The target is a PIN domain-containing protein from the DPANN group of archaea. The site is a mostly helical surface where acidic side chains lie among hydrophobic ones, and the binder is a nanobody.

Target sequence: MDLVIDANILFAALIKKGKTEELLFKDNLHIFAPEFIFEEFEKYSSLILEKTERSKEEFEKLIEILRKRIKIISSEETEEYLIEAIKICPDKKDTDYFALALKMNCAIWSNDNTIKAKQNRIDIYSTEDLMKLI

Starting nanobody: QVQLVESGGGVVQAGGSLRLSCAASGSILFIIVAAWYRQAPGNVRRLVAAIRSSRGGRNYEDSVRGRFTISRDNAENTVSLQMNSLKPEDTAIYYCNVKALLRATLLSENSWGQGTQVTVSS

Backbone model:
Amino acid sequence: MDLVIDANILFAALIKKGKTEELLFKDNLHIFAPEFIFEEFEKYSSLILEKTERSKEEFEKLIEILRKRIKIISSEETEEYLIEAIKICPDKKDTDYFALALKMNCAIWSNDNTIKAKQNRIDIYSTEDLMKLI
Amino acid sequence: QVQLVESGGGVVQAGGSLRLSCAASGSILFIIVAAWYRQAPGNVRRLVAAIRSSRGGRNYEDSVRGRFTISRDNAENTVSLQMNSLKPEDTAIYYCNVKALLRATLLSENSWGQGTQVTVSS
């Protein structure tokens, strides 16, 4: 199963252990992210560090695992999908994730109820949805 | 910490070419923005070229557009500036600037190189 991952899913895993981390390590999931995700990490990294319940060693180890687990797709590879993504995307900040999901012809892994409720072109799987499907 | 090592500066005749290189080292997760600045004698440091990784955008000072090309190698954490059709007014100290996310903390660090001299003679 191919999935485009939302940055907030990764933030949750970095803050504490839970079902998100268990899903990230499932061998039958192929996880993709746009390069834009690193701009979101830069924006929220201080908050993540403030909130994390993980030790420094655990946090660093998880970053290394996630770096190998998640495939980063360049903005050049999604460029031709940006116009369609803008039309269907409820929030402009999510455009890169929608462009990648269109390119990959796959769902987005997100707990955002707004993007699930306000469009139906791209399937949105919550963490709970994925736990039921796998 | 991110450390930057610059190379490729020197003396060249007008109309010639140089390629500047900047190797970033440290526990780097991702280079968000990379840039080259230059400072001519008696002037302030000014942006020459920048590259953003998230949208792949390249931006150039008007005086170098079409002559200079910035590029990035994500696998090697290097940034390069190909400088063609060099003019005496391109004579300056060239500085590499990198904004990178660190692996350990996900915090960004803005780093500068020591600078490399480029001299274009008539």
């Amino acid at each position: 199963m191919d999935l485009v991952i939302d940055a907030n899913i990764l933030f949750a895993a970095l803050i504490k252990k839970g079902k998100t981390e268990e899903l990230l390590f499932k061998d039958n999931l192929h996880i993709f992210a746009p390069e834009f995700i690193f701009e979101e990490f830069e924006k929220y990294s201080s908050l993540i560090l403030e909130k994390t319940e993980r030790s420094k060693e655990e946090f660093e180890k998880l970053i290394e695992i996630l770096r190998k687990r998640i495939k980063i797709i360049s903005s050049e590879e999604t460029e031709e999908y940006l116009i369609e993504a803008i039309k269907i995307c409820p929030d402009k900040k999510d455009t890169d994730y929608f462009a990648l999901a269109l390119k990959m012809n796959c769902a987005i892994w997100s707990n955002d109820n707004t993007i699930k409720a306000k469009q139906n072109r791209i399937d949105i799987y919550s963490t709970e949805d994925l736990m039921k499907l796998i | 910490q991110v450390q930057l090592v610059e190379s490729g500066g020197g003396v060249v005749q007008a109309g010639g070419s140089l390629r500047l290189s900047c190797a970033a080292s440290g526990s780097i997760l991702f280079i968000i923005v990379a840039a080259w600045y230059r400072q001519a004698p008696g002037n302030v440091r000014r942006l020459v070229a920048a590259i953003r990784s998230s949208r792949g955008g390249r931006n150039y000072e008007d005086s170098v557009r079409g002559r200079f090309t910035i590029s990035r190698d994500n696998a090697e954490n290097t940034v390069s500036l190909q400088m063609n059709s060099l003019k005496p007014e391109d004579t300056a100290i060239y500085y590499c600037n990198v904004k990178a996310l660190l692996r350990a903390t996900l915090l960004s660090e803005n780093s500068w190189g020591q600078g490399t001299q480029v001299t274009v003679s008539s």

Residues are numbered sequentially along each chain, not by an antibody scheme. Every structure and binding outcome here is computed, with no measured affinity behind it. Each mutant is made from the baseline, the best design so far, and compared with it.

## Mutant 1: position 101

Leu101 to Ile, in CDR3, is predicted to make the nanobody bind about the same. Leucine rests against target Phe38 and Glu42, while isoleucine keeps only Phe38. A similarly sized hydrophobe appears to suffice, and the baseline stays.

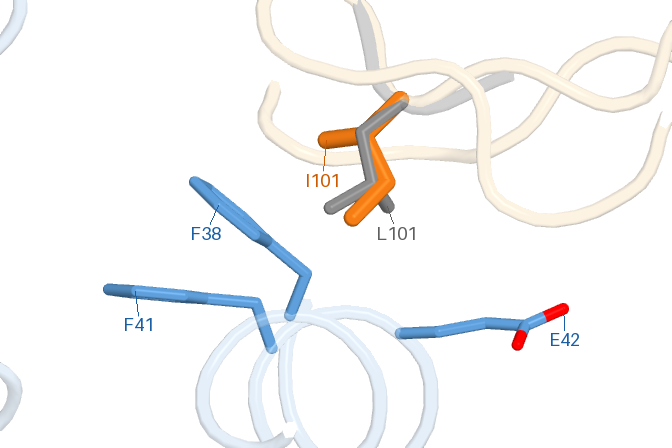
Leu101 to Ile beside target Phe38, Phe41 and Glu42, with the old side chain gray, the new one orange and the target blue. Dashes in these pictures mark polar contacts in a single prediction; the text goes by what most predictions agree on, which may be fewer bonds.

## Mutant 2: position 53

Given Ser53 to Tyr, in CDR2, the nanobody is predicted to bind better. Both side chains only graze target Glu35 and Ser75, so local contacts do not explain the gain, although binder Arg103 now lies against target Arg67. Tyr53 joins the baseline.

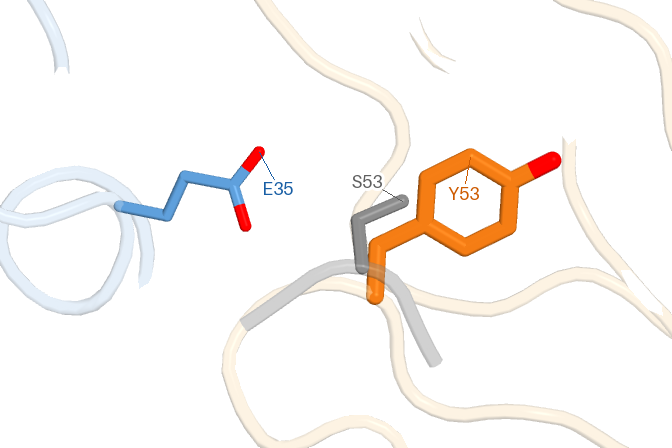
Ser53 to Tyr near target Glu35.

## Mutant 3: positions 101 and 107

Leu101 to Tyr and Leu107 to Tyr, both in CDR3, leave a far weaker predicted binder. In the baseline, Leu101 meets target Phe38 and Glu42, and Leu107 meets target Leu49. The mutant cannot be placed reliably on the target. The larger rings may crowd the interface, but neither can be blamed individually, and both are dropped.

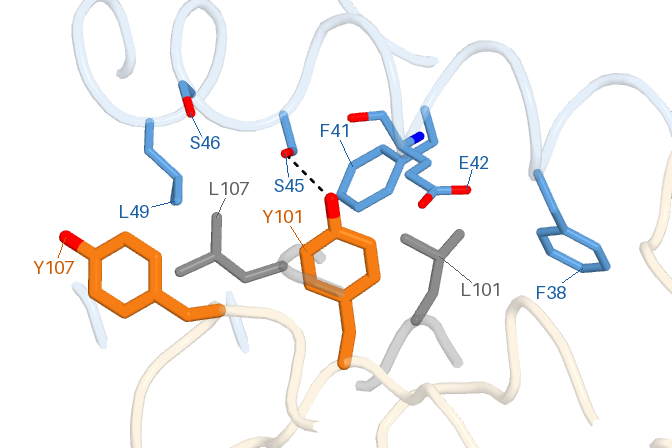
Leu101 to Tyr and Leu107 to Tyr with target Phe38, Phe41, Glu42, Ser45, Ser46 and Leu49.

## Mutant 4: positions 30 and 54

With Phe30 to Asp in CDR1 and Ser54 to Arg in CDR2, the modelled hold on the target is far less firm. Phe30 had covered target Glu35 and Phe38, and Ser54 had hydrogen-bonded to target Glu39 and Ser75. No trustworthy binding geometry emerges. Aspartate might repel Glu35, or arginine might be too bulky. Neither is kept.

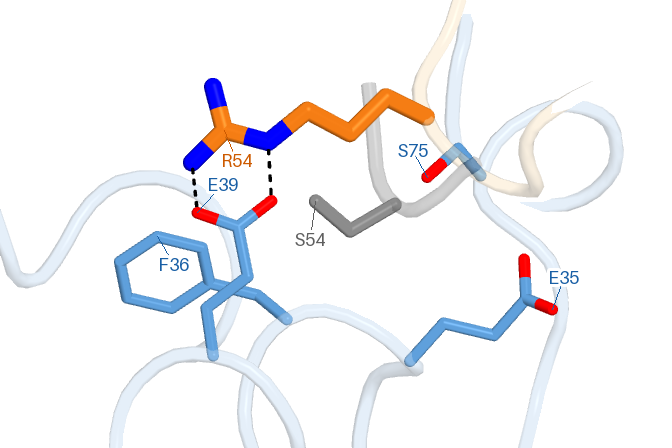
Ser54 to Arg among target Glu35, Phe36, Glu39 and Ser75.

## Mutant 5: position 30

Following Phe30 to His, the nanobody is expected to bind more tightly. Histidine preserves the ring's packing against target Glu35 and Phe38 and adds a hydrogen bond to Glu35. A small polar ring plausibly suits a spot shared by a carboxylate and an aromatic group. Binder Tyr53 also gains a backbone hydrogen bond with target Ser75. His30 is carried forward.

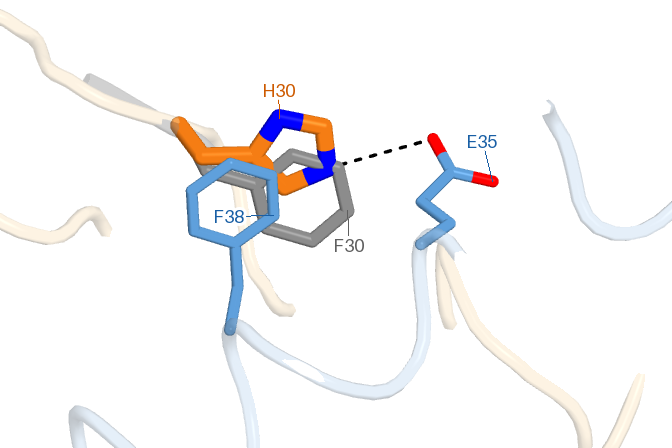
Phe30 to His beside target Glu35 and Phe38.

## Mutant 6: position 108

For predicted binding, Ser108 to Ala in CDR3 is about neutral. Serine sits against target Glu42, which alanine hardly reaches, so that contact seems to contribute little. The baseline keeps serine.

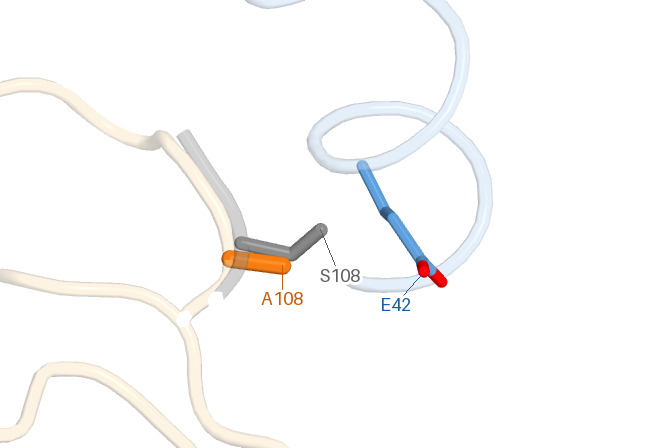
Ser108 to Ala beside target Glu42.

## Mutant 7: positions 29 and 52

Leu29 to Lys in CDR1 and Arg52 to Met in CDR2 make predicted binding far worse. Leu29 had nestled against target Phe38 and Arg67, and Arg52 had formed a salt bridge with target Glu39. The mutant's placement is too uncertain to read contacts from. Lysine would bring positive charge near Arg67, and methionine cannot form the bridge, so either could be responsible. The baseline stands.

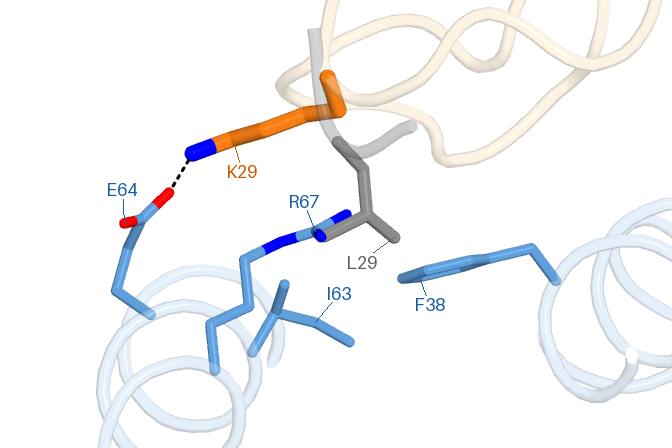
Leu29 to Lys near target Phe38, Ile63, Glu64 and Arg67.

## Mutant 8: position 107

Given Leu107 to Arg, the nanobody is expected to bind about as well. Packing against target Ser45 and Leu49 gives way to a hydrogen bond with target Ser46. The exchange looks roughly even, suggesting that this position need not be hydrophobic. Leucine remains in the baseline.

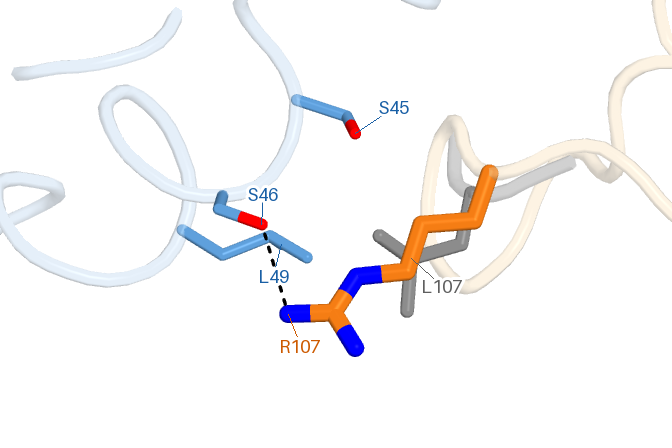
Leu107 to Arg with target Ser45, Ser46 and Leu49.

## Mutant 9: positions 54 and 106

Ser54 to Gly and Leu106 to Phe leave a stronger predicted binder. In CDR3, Leu106 already touches target Phe41, Phe59 and Ile63 and makes a backbone hydrogen bond with Ser45. Phenylalanine keeps all of this and extends its packing to target Leu14, Ser45, Ile48 and Leu49.

Gly54, meanwhile, gives up serine's hydrogen bonds to target Glu39 and Ser75, and binder Leu101 loosens from target Phe38 and Glu42. Better filling of the hydrophobic pocket is an attractive explanation, but the two mutations are not separated. Both enter the baseline.

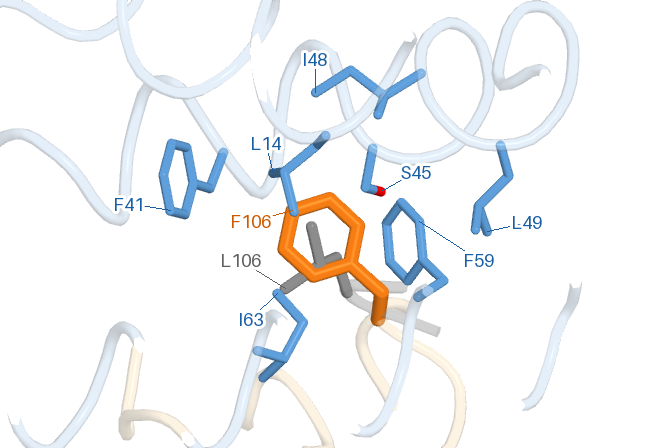
Leu106 to Phe among target Leu14, Phe41, Ser45, Ile48, Leu49, Phe59 and Ile63.

## Mutant 10: position 101

With Leu101 to Tyr alone, the nanobody is predicted to hold the target far less firmly. Leucine now only brushes the surface, whereas tyrosine presses against target Phe41 and Glu42 and hydrogen-bonds to their backbone. However, binder His30 loses its bond to target Glu35, and binder Ile32 leaves target Phe38.

The ring seems to gain its contacts by disturbing CDR1, and it may also have contributed to the result for mutant 3. Leucine stays.

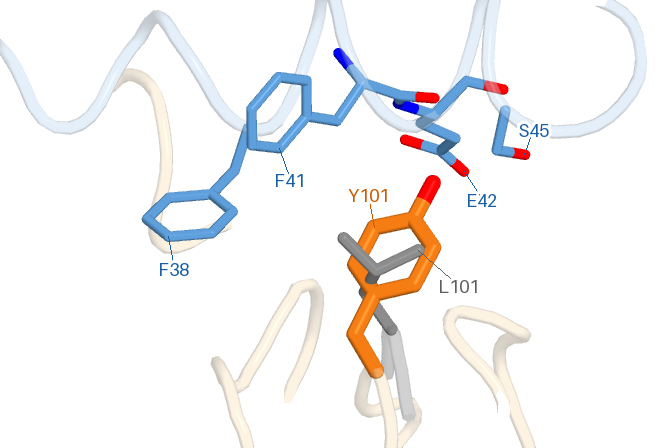
Leu101 to Tyr with target Phe38, Phe41, Glu42 and Ser45.

## Mutant 11: position 54

Following Gly54 to Leu, binding is expected to be far less tight. Leucine packs against target Glu35, Phe36 and Glu39, which glycine only skims. Nearby, binder Tyr53 loses its backbone bond with target Ser75, and binder Arg52 its packing against Glu39. A bulky hydrophobe between carboxylates probably unsettles the loop, so glycine is retained.

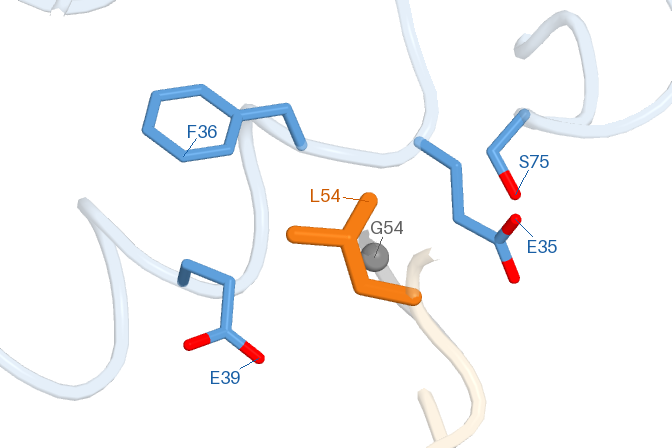
Gly54 to Leu among target Glu35, Phe36, Glu39 and Ser75.

## Mutant 12: position 29

As far as predicted binding goes, Leu29 to Pro is strongly detrimental. Leucine's contacts with target Phe38 and Arg67 vanish, and proline makes no lasting ones. Neighboring His30 also comes away from target Glu35. Proline's short reach and constrained backbone may both disrupt CDR1. The baseline is unchanged.

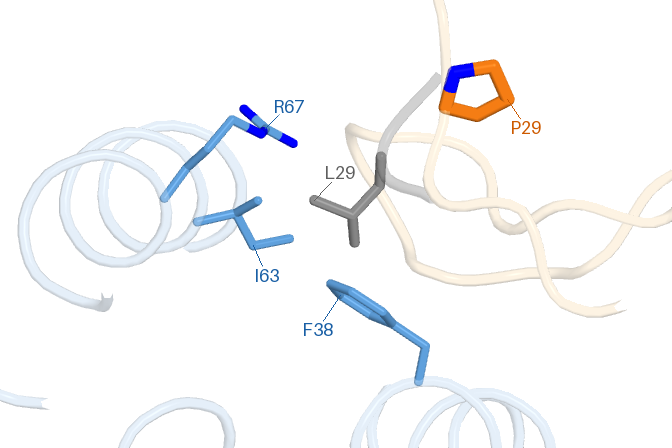
Leu29 to Pro near target Phe38, Ile63 and Arg67.

## Mutant 13: position 108

Ser108 to Gly makes little difference to predicted binding. In this baseline, serine hydrogen-bonds to target Glu42, which glycine scarcely touches. As with alanine, the side chain appears dispensable, perhaps because binder Lys99 also engages Glu42. Without a gain, serine stays.

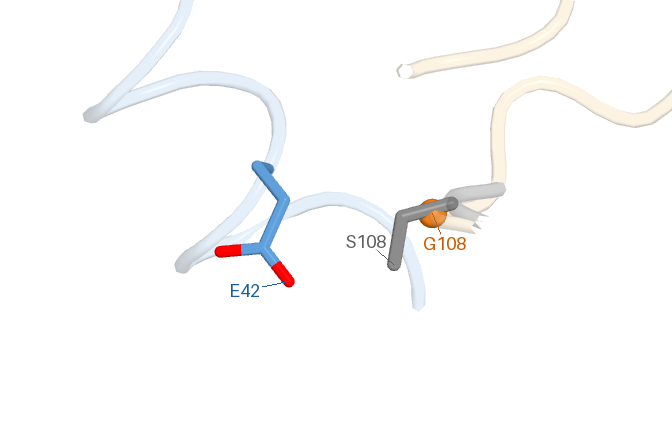
Ser108 to Gly beside target Glu42.

## Mutant 14: position 33

Given Val33 to Thr, in CDR1, the nanobody is predicted to bind much as before. Neither residue makes a persistent contact with the target, and their shapes are similar. Valine is kept.

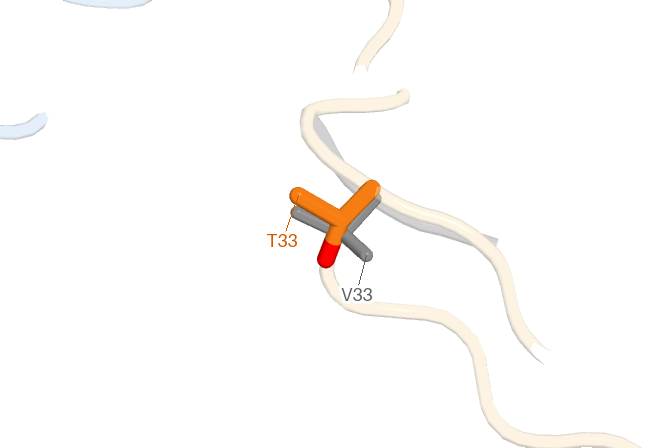
Val33 to Thr, with no target residue close enough to be drawn.

## Mutant 15: positions 53 and 54

Tyr53 to Gly and Gly54 to Ser leave a far weaker predicted binder. Position 53 keeps its backbone bond with target Ser75, and Ser54 regains packing on target Phe36 and a hydrogen bond to Glu39. Farther away, binder Ile32 loses target Glu42 and binder Leu107 loses target Ser45.

Earlier baselines accommodate Ser54, so one possibility is that removing tyrosine changes the loop's shape, but this pair cannot establish it. Both mutations are discarded.

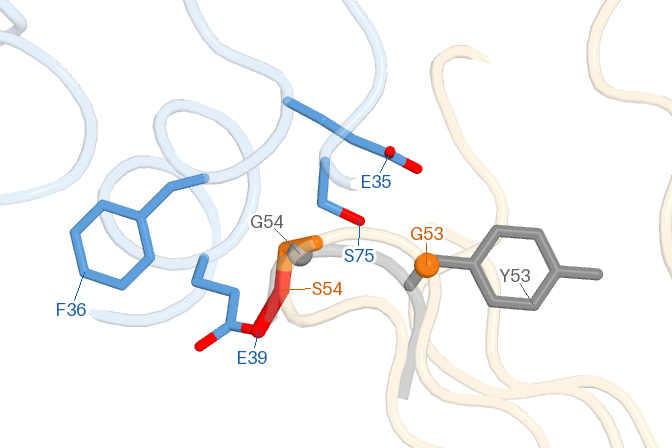
Tyr53 to Gly and Gly54 to Ser with target Glu35, Phe36, Glu39 and Ser75.

## Mutant 16: position 30

With His30 to Trp, the modelled hold is less firm. Tryptophan keeps target Phe38 and reaches Arg67, but abandons Glu35 and its hydrogen bond. Binder Leu29 also loses Phe38, suggesting that the larger ring displaces its neighbor. Histidine stays.

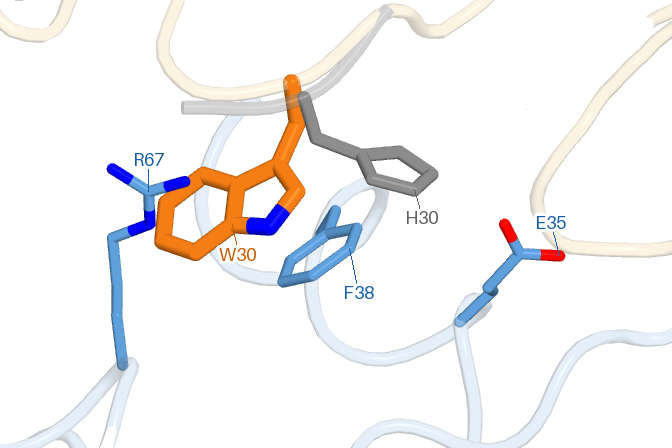
His30 to Trp with target Glu35, Phe38 and Arg67.

## What the target asks of a binder

The best design is mutant 9, which carries Phe30 to His, Ser53 to Tyr, Ser54 to Gly and Leu106 to Phe. It is predicted to bind far better than the starting nanobody, with a confidently modelled interface.

Final sequence: QVQLVESGGGVVQAGGSLRLSCAASGSILHIIVAAWYRQAPGNVRRLVAAIRYGRGGRNYEDSVRGRFTISRDNAENTVSLQMNSLKPEDTAIYYCNVKALLRATFLSENSWGQGTQVTVSS

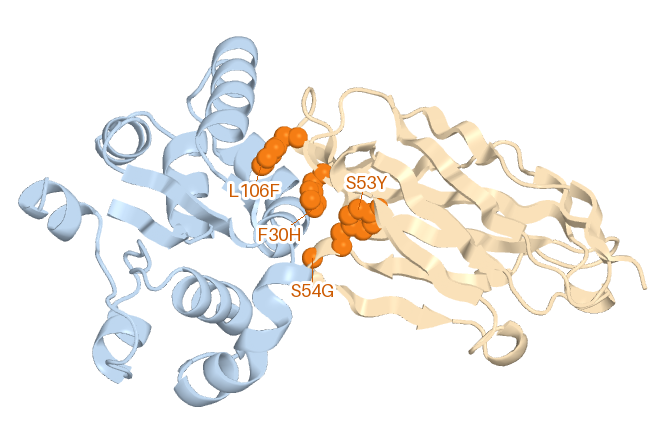
The final complex, with the target pale blue, the binder pale orange and side chains that differ from the start as orange spheres.

The predictions favor covering two hydrophobic areas. Binder Phe106 fills the pocket around target Phe41, Phe59 and Ile63, although its benefit is seen only together with Gly54. Binder Leu29, His30 and Ile32 gather around target Phe38, and position 30 does best with a compact ring that can also hydrogen-bond to target Glu35.

Around these areas, positive side chains meet the target's acids. Binder Arg52 pairs with Glu39, Arg55 with Asp96, framework Arg72 with Glu35 and Glu76, Lys99 with Glu42, and Arg103 with Glu64. None is mutated alone, so their individual worth is unknown.

In the binder, the predictions also favor tyrosine at 53, a small residue at 54 and a medium aliphatic one at 101, while 33, 107 and 108 tolerate the single changes tried. They argue against proline at 29, tryptophan at 30, leucine at 54 and tyrosine at 101. The last three each make new contacts while costing other residues theirs, so a mutation is best judged across the whole interface.